The binder covers a helical stretch and several nearby loops on a PPM-type phosphatase domain-containing protein from Alphaproteobacteria. This surface mixes nonpolar, polar and charged side chains.

Target sequence, possibly one domain of the protein: MLTALDQADDPGKGRDSEDRVGHRTDEGIAWVLDGATDVCATRLFPEAPSDAFWFADTADALLRDLPKGAPADVVGALIGDLRQRVELRTGRTIADIPPGDMPSAALTWVHLEPQAQRLILAAYPDCTAIVLPPSGTGFAVEKAPPRLNEQVQARTLIAAGADIPAVLRAQRAMMNRPDGYPVLSVHREAVPRLDIRTIEAPPGTRILLCTDGFYRLTDMYDLYDDDGLIRAALDCGVTSLITELRGFEADASDDVRFGRFKTSDDAAALLLEVT

Starting design, a 94-residue minibinder: SPSEEELKEEAEGAIAQLEDHAEKLEELREKAKKGEFTEDDKERAEYYYFKALIIFAGWSPILEDPEKSPEIEKLLEELDEKMEKIEEIYKDIQ

Predicted complex (target, then binder):
């Protein structure tokens, strides 16, 4: 059985987080979503706070109702339903929407098979799943490459003459292409790009699902390692960690680079236990 | 903080990514020479170049770490060589 121990969702700026956490713990299912920030001036869903908000919110709502099943089938159905909703709401076919205008999200979706003591994880980067075995050390299921310091990244791109908005649009145009990057989108091509992993998850296993805005406590600010982060979540709660994150961000007066007064990102986390 | 072994694996992965991007950019350079360079090709070239640049830039903290191991240092020298080649190819496309 899966049990939700704690969760929090905090918008970094404003009121409209593009992050979601959700669960159907009676069915052994949970997820985290991170809507990719809009990069296009034209909006597909003008009534929503952003296209990223609409996409993450709609994906979360669909995941709450989709029948459980194999990860590829569940995510394939999610993608099909998202595509139908986009076409219905815009009155346009997917072929008529430039990929750079299409909303997308990171996703980590988990399903506990309790009799097999097995956790299945299905993901599009860059949400994080940290697992703490009943005895042992907490670890991230997929270790991200070294996190690019945002100030260094921006300086590098600007020094290379980059038009940052144009670079971001060019990158979005490559979503789910064979030579591009994997992401939750409305395109059928996303389905074979889903990363599926299996880990042992006996009773007493703890899982922390989080968005990159939350994971900054570890990969950017080095305040916790993976083991320390999930243990701190267990000891003090996810909301307490978000408070620490926001305090650190507010205290960060290191604005000498391109990220003056580092902007708080949406942060979300869900703490789970196998019971 | 990643272990030495994790850093080696990730550096090797980054080198492979830059190699792939260099090959893709070389193909695009040939299309540009033939006058067959499309708007889609321009988008692909920008993707490969700036993604490679972001990957490379992510290693800056480790490049500047005086305590990095000789094995990591050698991998980062190789990464730098791949990035230099990518910059040369992209310049020709521009």
């Amino acid at each position: 059985m899966l049990t939700a121990l704690d969760q929090a969702d905090d918008p970094g700026k404003g009121r409209d987080s593009e992050d979601r956490v959700g669960h159907r713990t009676d069915e052994g299912i949970a997820w985290v979503l991170d809507g990719a920030t809009d990069v296009c001036a034209t909006r597909l869903f003008p009534e929503a706070p952003s296209d990223a908000f609409w996409f993450a919110d709609t994906a979360d709502a669909l995941l709450r109702d989709l029948p459980k099943g194999a990860p590829a089938d569940v995510v394939g159905a999610l993608i099909g339903d998202l595509r139908q909703r986009v076409e219905l709401r815009t009155g346009r076919t997917i072929a008529d929407i430039p990929p750079g205008d299409m909303p997308s999200a990171a996703l980590t979706w988990v399903h506990l098979e309790p009799q097999a003591q097995r956790l299945i994880l299905a993901a599009y980067p860059d949400c994080t799943a940290i697992v703490l075995p009943p005895s042992g050390t907490g670890f991230a299921v997929e270790k991200a490459p070294p996190r690019l310091n945002e100030q260094v990244q921006a300086r590098t791109l600007i020094a290379a003459g980059a038009d940052i908005p144009a670079v971001l649009r060019a990158q979005r145009a490559m979503m789910n292409r064979p030579d591009g990057y994997p992401v939750l989108s409305v395109h059928r091509e996303a389905v074979p790009r889903l990363d599926i992993r299996t880990i042992e998850a006996p009773p007493g296993t703890r899982i922390l699902l989080c968005t990159d805005g939350f994971y900054r406590l570890t990969d950017m600010y080095d305040l916790y390692d993976d083991d320390g982060l999930i243990r701190a979540a267990l000891d003090c709660g996810v909301t307490s960690l978000i408070t620490e994150l926001r305090g650190f961000e507010a205290d960060a007066s290191d604005d000498v680079r391109f990220g003056r007064f580092k902007t708080s990102d949406d942060a979300a986390a869900l703490l789970l236990e196998v019971t | 903080s990643p272990s030495e072994e994790e850093l080696k694996e990730e550096a090797e992965g980054a080198i492979a990514q830059l190699e792939d991007h260099a090959e893709k950019l070389e193909e695009l350079r040939e299309k540009a020479k033939k006058g067959e360079f499309t708007e889609d090709d321009k988008e692909r070239a920008e993707y490969y170049y700036f993604k490679a640049l972001i990957i490379f830039a992510g290693w800056s903290p480790i490049l500047e770490d005086p305590e990095k191991s000789p094995e990591i240092e050698k991998l980062l020298e190789e990464l730098d060589e791949k990035m230099e080649k990518i910059e040369e190819i992209y310049k020709d496309i521009q």

All structures and effects on binding here are computed, not measured, and may be mistaken. Each variant is made from the current lead and compared with it. Mutations are always in the binder, and lie in its second helix unless noted.

The starting design has no reliable placement on the target, so the contacts of its residues are unknown. The first variant combines Lys24→Glu, in the first helix, with Gly58→Leu. Predicted affinity falls, and the placement stays uncertain.

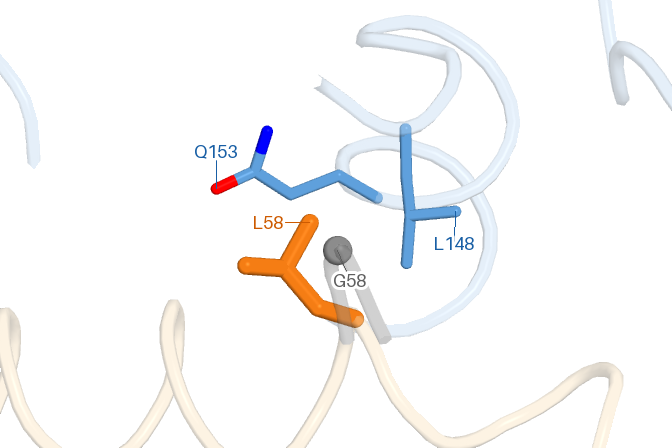
Gly58→Leu with target Leu148 and Gln153; the old side chain is gray, the new one orange and the target's residues blue. The close-ups each come from a single predicted structure, whose polar contacts are dashed; the text goes by what most predictions agree on, which may be fewer bonds.

Arg44→Val and Tyr49→Leu replace a charged and an aromatic side chain with aliphatic ones. The pair is predicted to impair binding, with no dependable contacts to show why.

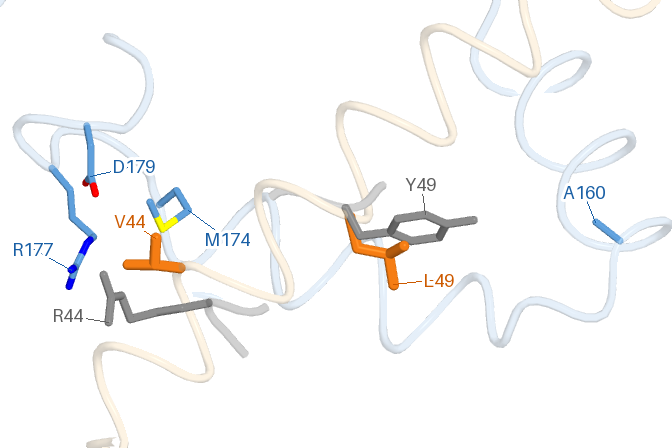
Arg44→Val and Tyr49→Leu with target Ala160, Met174, Arg177 and Asp179.

Tyr47→Phe removes a hydroxyl, while Leu53→Val shortens a nonpolar side chain. Predicted affinity is about the same. The binder's position remains unresolved, and the starting design stays the current lead.

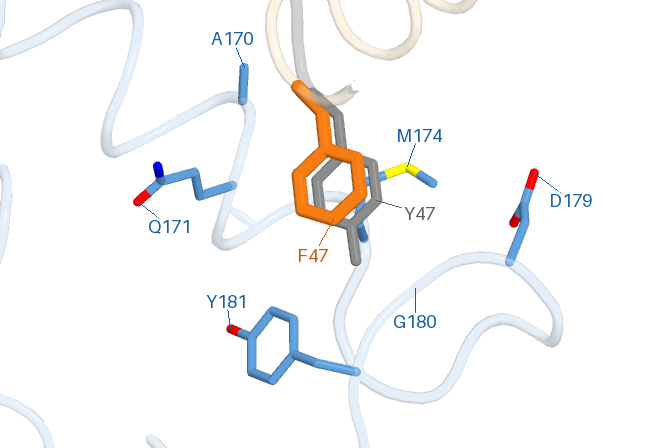
Tyr47→Phe with target Gln171, Met174 and Tyr181.

Leu53→Asn and Ile54→Tyr put an amide and a phenol at adjacent aliphatic positions. Predicted affinity drops. Lost nonpolar character may matter, but there is no settled complex to check this against.

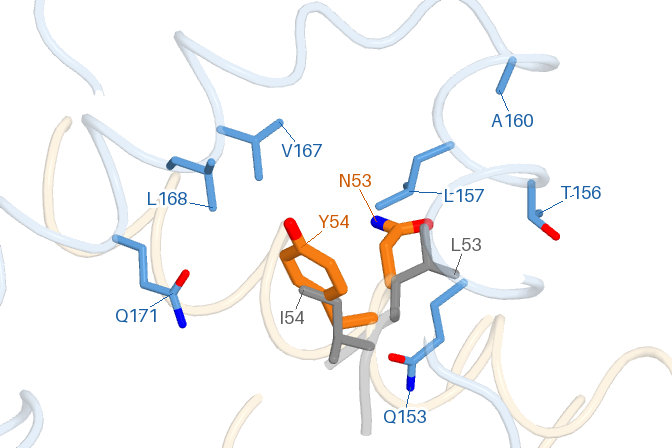
Leu53→Asn and Ile54→Tyr with target Gln153, Thr156 and Leu157.

Leu53→Ile and Ile54→Phe reshape the same positions while keeping both nonpolar. This is also predicted to impair binding, again without a clear placement. Both variants put a ring at 54, so its bulk is a possible cause, though neither isolates it.

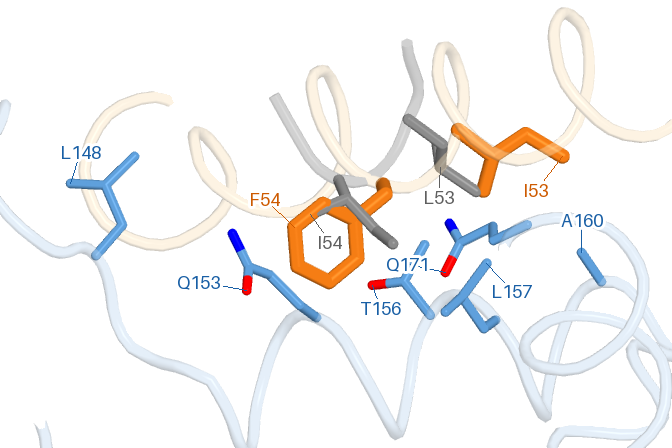
Leu53→Ile and Ile54→Phe with target Gln153, Thr156 and Leu157.

Phe50→Met trades a ring for a flexible chain, and Gly58→Glu adds an acid. Predicted affinity falls; the model is too uncertain to supply a reason.

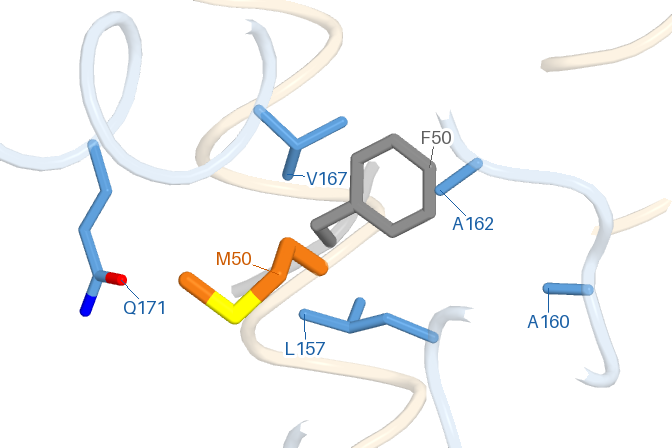
Phe50→Met with target Leu157, Ala162 and Val167.

Tyr47→Trp enlarges one aromatic side chain as Phe50→Val removes another. The variant is predicted to impair binding and has no defined interface to interpret.

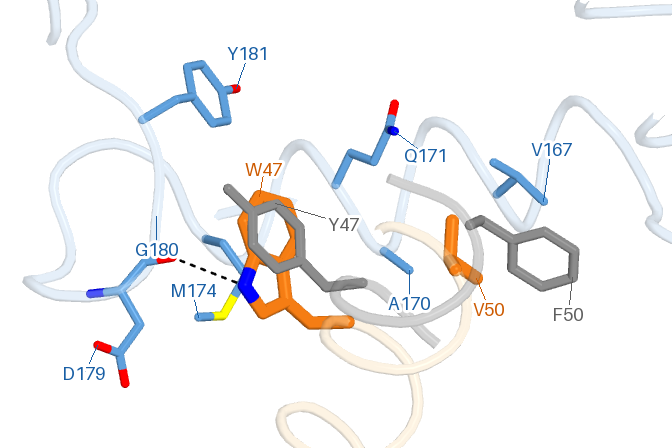
Tyr47→Trp and Phe50→Val with target Val167, Gln171 and Met174.

Still on the starting design, Glu46→Leu replaces an acid with a hydrocarbon and Gly58→Ala adds a methyl group. Predicted affinity rises sharply, and this becomes the current lead. The binder now sits in a defined position, with Leu46 against target Ala166 and Ala58 against target Arg147. Leucine probably suits this nonpolar spot better than a carboxylate, which is costly to shield from water. Alanine may also steady the helix, although the variants with helix-friendly leucine or glutamate at 58 show no gain. Neither mutation can be credited alone.

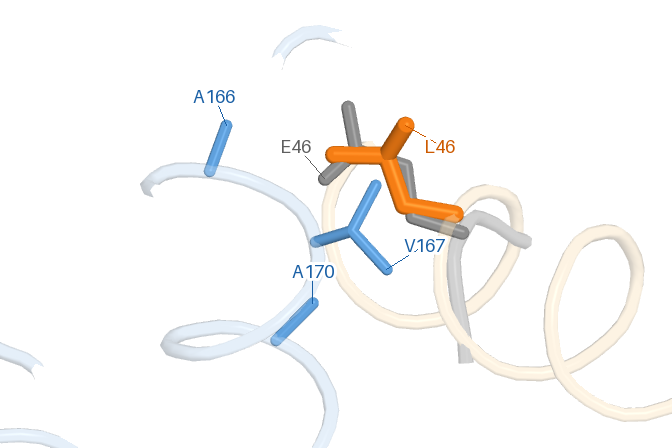
Glu46→Leu with target Ala166, Val167 and Ala170.

Ile54→Ser changes a residue lying against target Gln153 and Leu157, and Ala57→Leu enlarges one touching target Thr156. Predicted affinity falls steeply. The binder loses its defined placement, perhaps because serine gives up nonpolar packing, leucine crowds a close approach between helices, or both.

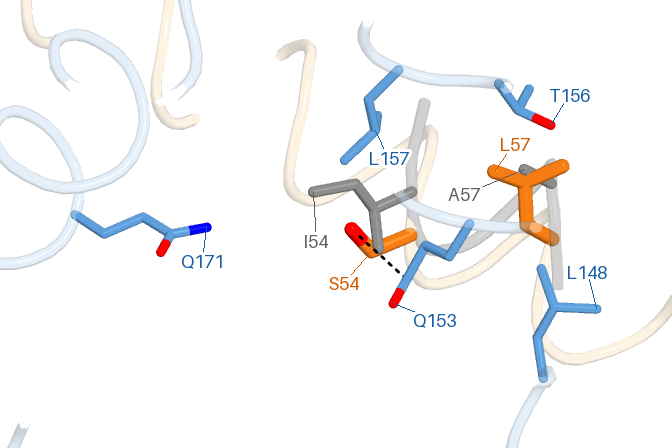
Ile54→Ser and Ala57→Leu with target Gln153, Thr156 and Leu157.

Next come Arg44→Ala and Phe50→Ala. Arg44 forms a salt bridge with target Asp179, close to the like charge of target Arg177, while Phe50 rests on target Leu157, Ala162 and Val167. The pair is predicted to impair binding severely. Ala44 has no stable partner, and Ala50 keeps only Val167. The packing of binder Leu46 and Leu53 shifts, and binder Glu10 loses its salt bridge to target Arg147. The lost salt bridges could explain the drop, though this variant cannot separate the two mutations.

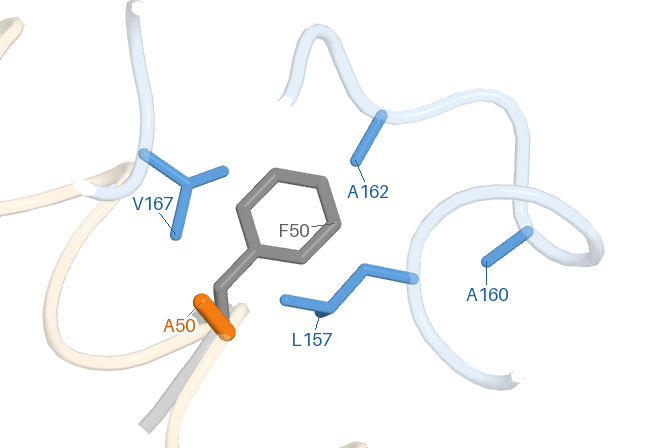
Phe50→Ala with target Leu157, Ala162 and Val167.

Leu46→Asn alters the residue on target Ala166, and Tyr47→Phe the one on target Gln171 and Met174. A large fall in predicted affinity follows, and the placement becomes uncertain. Since Tyr47→Phe appears in an earlier neutral variant, the polar amide at 46 is the likelier cause, although that comparison involves a design without a defined interface.

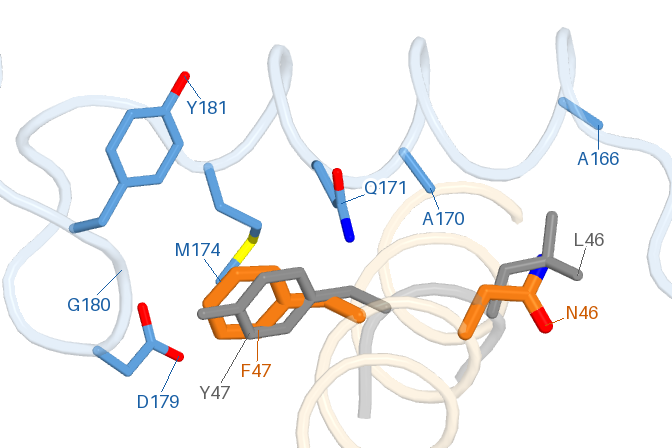
Leu46→Asn and Tyr47→Phe with target Ala166, Gln171 and Met174.

Tyr48→His is paired with Ala58→Tyr. Tyr48 touches target Met174 and Asp179, hydrogen bonding to the latter, and Ala58 meets target Arg147. The variant is predicted to improve binding and becomes the current lead. His48 gives up Met174 but keeps the hydrogen bond, while Tyr58 spreads over target Pro146, Arg147 and Leu148. Binder Ser1 gains a backbone hydrogen bond to target Asp222, and binder Lys24 reaches Asp179. Binder Glu10 and Trp59 leave Arg147, with Glu10 moving to Pro146. The ring's broader coverage of the loop plausibly contributes to the gain.

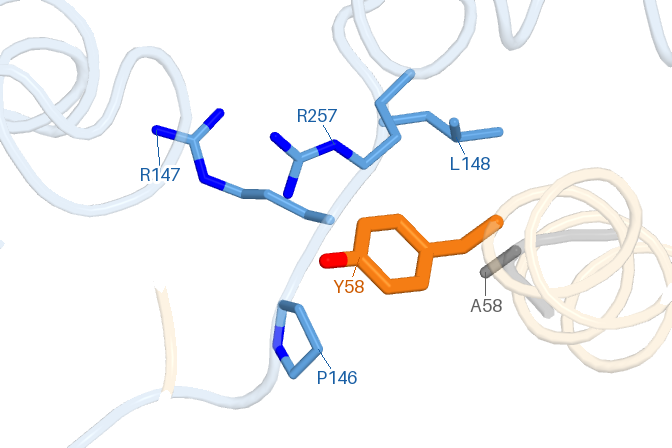
Ala58→Tyr with target Pro146, Arg147 and Leu148.

Glu43→Tyr replaces a residue against target Ala170, and Trp59→Tyr one that only grazes target Pro146. Predicted affinity drops greatly. Tyr43 still meets Ala170 and Tyr59 sits more fully on Pro146, but binder Ser1 and Glu10 lose their contacts with target Asp222 and Pro146, respectively. The local packing does not explain the loss; the binder may have shifted.

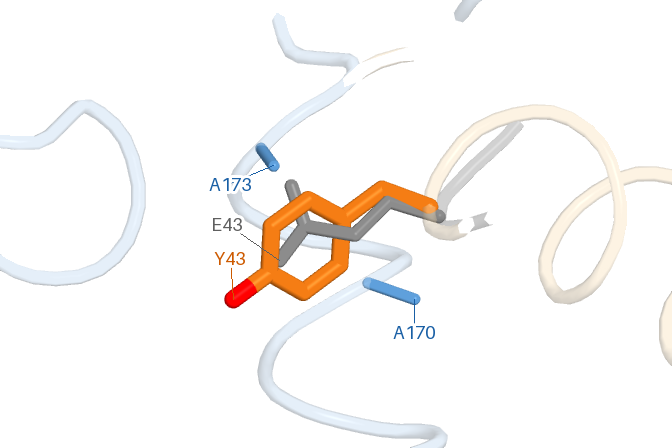
Glu43→Tyr with target Ala170 and Ala173.

Trp59→Tyr, at the edge of target Pro146, now accompanies Ile62→Trp, at a position with no consistent target contact. Predicted affinity is essentially unchanged, and the current lead stays. Tyr59 only brushes Pro146, and Trp62 finds no lasting partner. This suggests that Glu43→Tyr is the main cause of the previous loss.

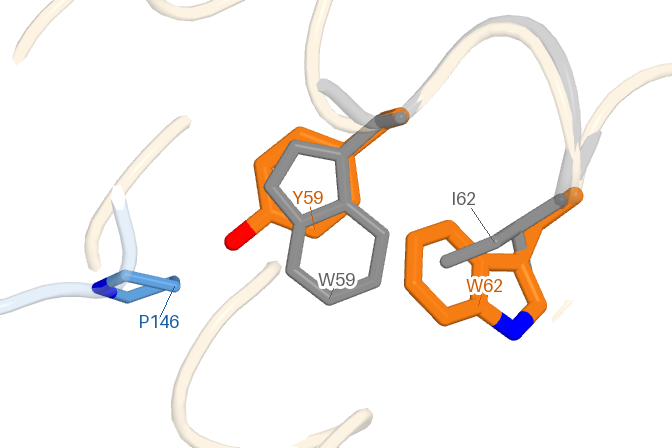
Trp59→Tyr and Ile62→Trp with target Pro146.

Phe50→Ala removes the ring from target Leu157, Ala162 and Val167, and Leu53→Ile changes the branching of a side chain on target Thr156. Predicted affinity rises, making this the current lead. Ala50 keeps Val167, Ile53 takes over Leu157, and binder Leu46 also reaches Val167. The neighbors seem to cover for the missing ring, perhaps with a closer fit. Because alanine is tolerated here, Arg44→Ala becomes the stronger suspect in the earlier double-alanine variant.

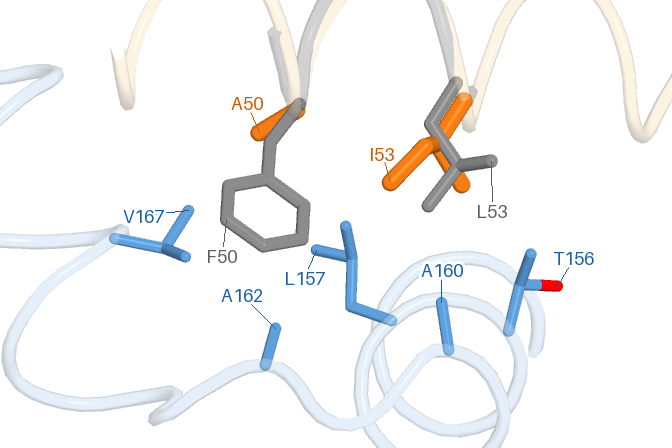
Phe50→Ala and Leu53→Ile with target Thr156, Leu157 and Val167.

Asp40→Gln neutralizes a salt-bridge partner of target Arg177. Alongside it, Tyr58→Ala removes a ring that now spans target Pro146, Arg147, Leu148 and Phe258. Together they are predicted to impair binding. Gln40 hardly reaches Arg177, binder Arg44 no longer lies against that residue, and Ala58 retains only Leu148. Both the lost charge pair and the reduced loop coverage may contribute.

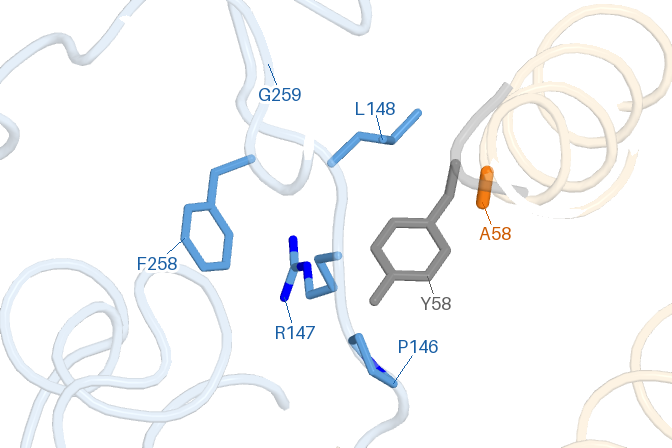
Tyr58→Ala with target Pro146, Arg147, Leu148 and Phe258.

The best design overall carries Glu46→Leu, Tyr48→His, Phe50→Ala, Leu53→Ile and Gly58→Tyr, the last by way of alanine. Its predicted affinity is far above that of the start, and its interface is modelled with confidence.

Final sequence: SPSEEELKEEAEGAIAQLEDHAEKLEELREKAKKGEFTEDDKERALYHYAKAIIIFAYWSPILEDPEKSPEIEKLLEELDEKMEKIEEIYKDIQ

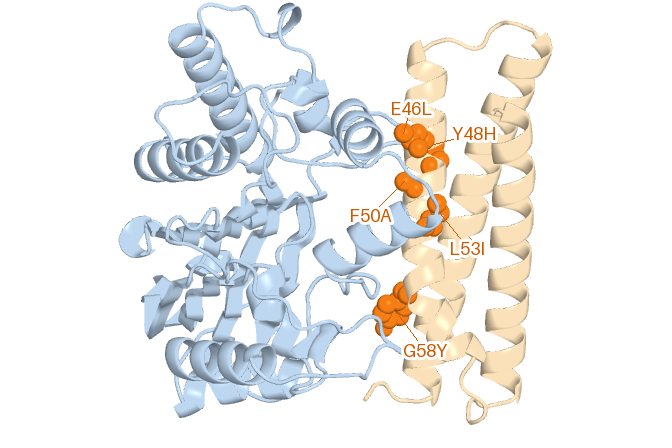
The whole final complex, with the target pale blue, the binder pale orange and side chains that differ from the start as orange spheres.

For this target, the predictions favor a binder helix with a compact nonpolar center. Binder Leu46 and Ala50 cover the patch formed by target Ala166, Val167 and Ala170, while binder Ile53, Ile54 and a small Ala57 fit along target Gln153, Thr156 and Leu157. Aromatic rings suit the flanks, with binder Tyr47 on target Gln171, Met174, Gly180 and Tyr181, and binder Tyr58 across target Pro146 to Leu148 and Phe258. The charged loop calls for complementary partners: an acid at binder position 40 for target Arg177, and a base at 44 and a hydrogen-bonding side chain at 48 for target Asp179.

The predictions argue against polar residues at 46 or 54, added bulk at 43, 54 or 57, loss of charge at 40 or 44, and removal of the ring at 58. Each of these cautions rests on paired mutations, so it is an inference about that position and may depend on its neighbors.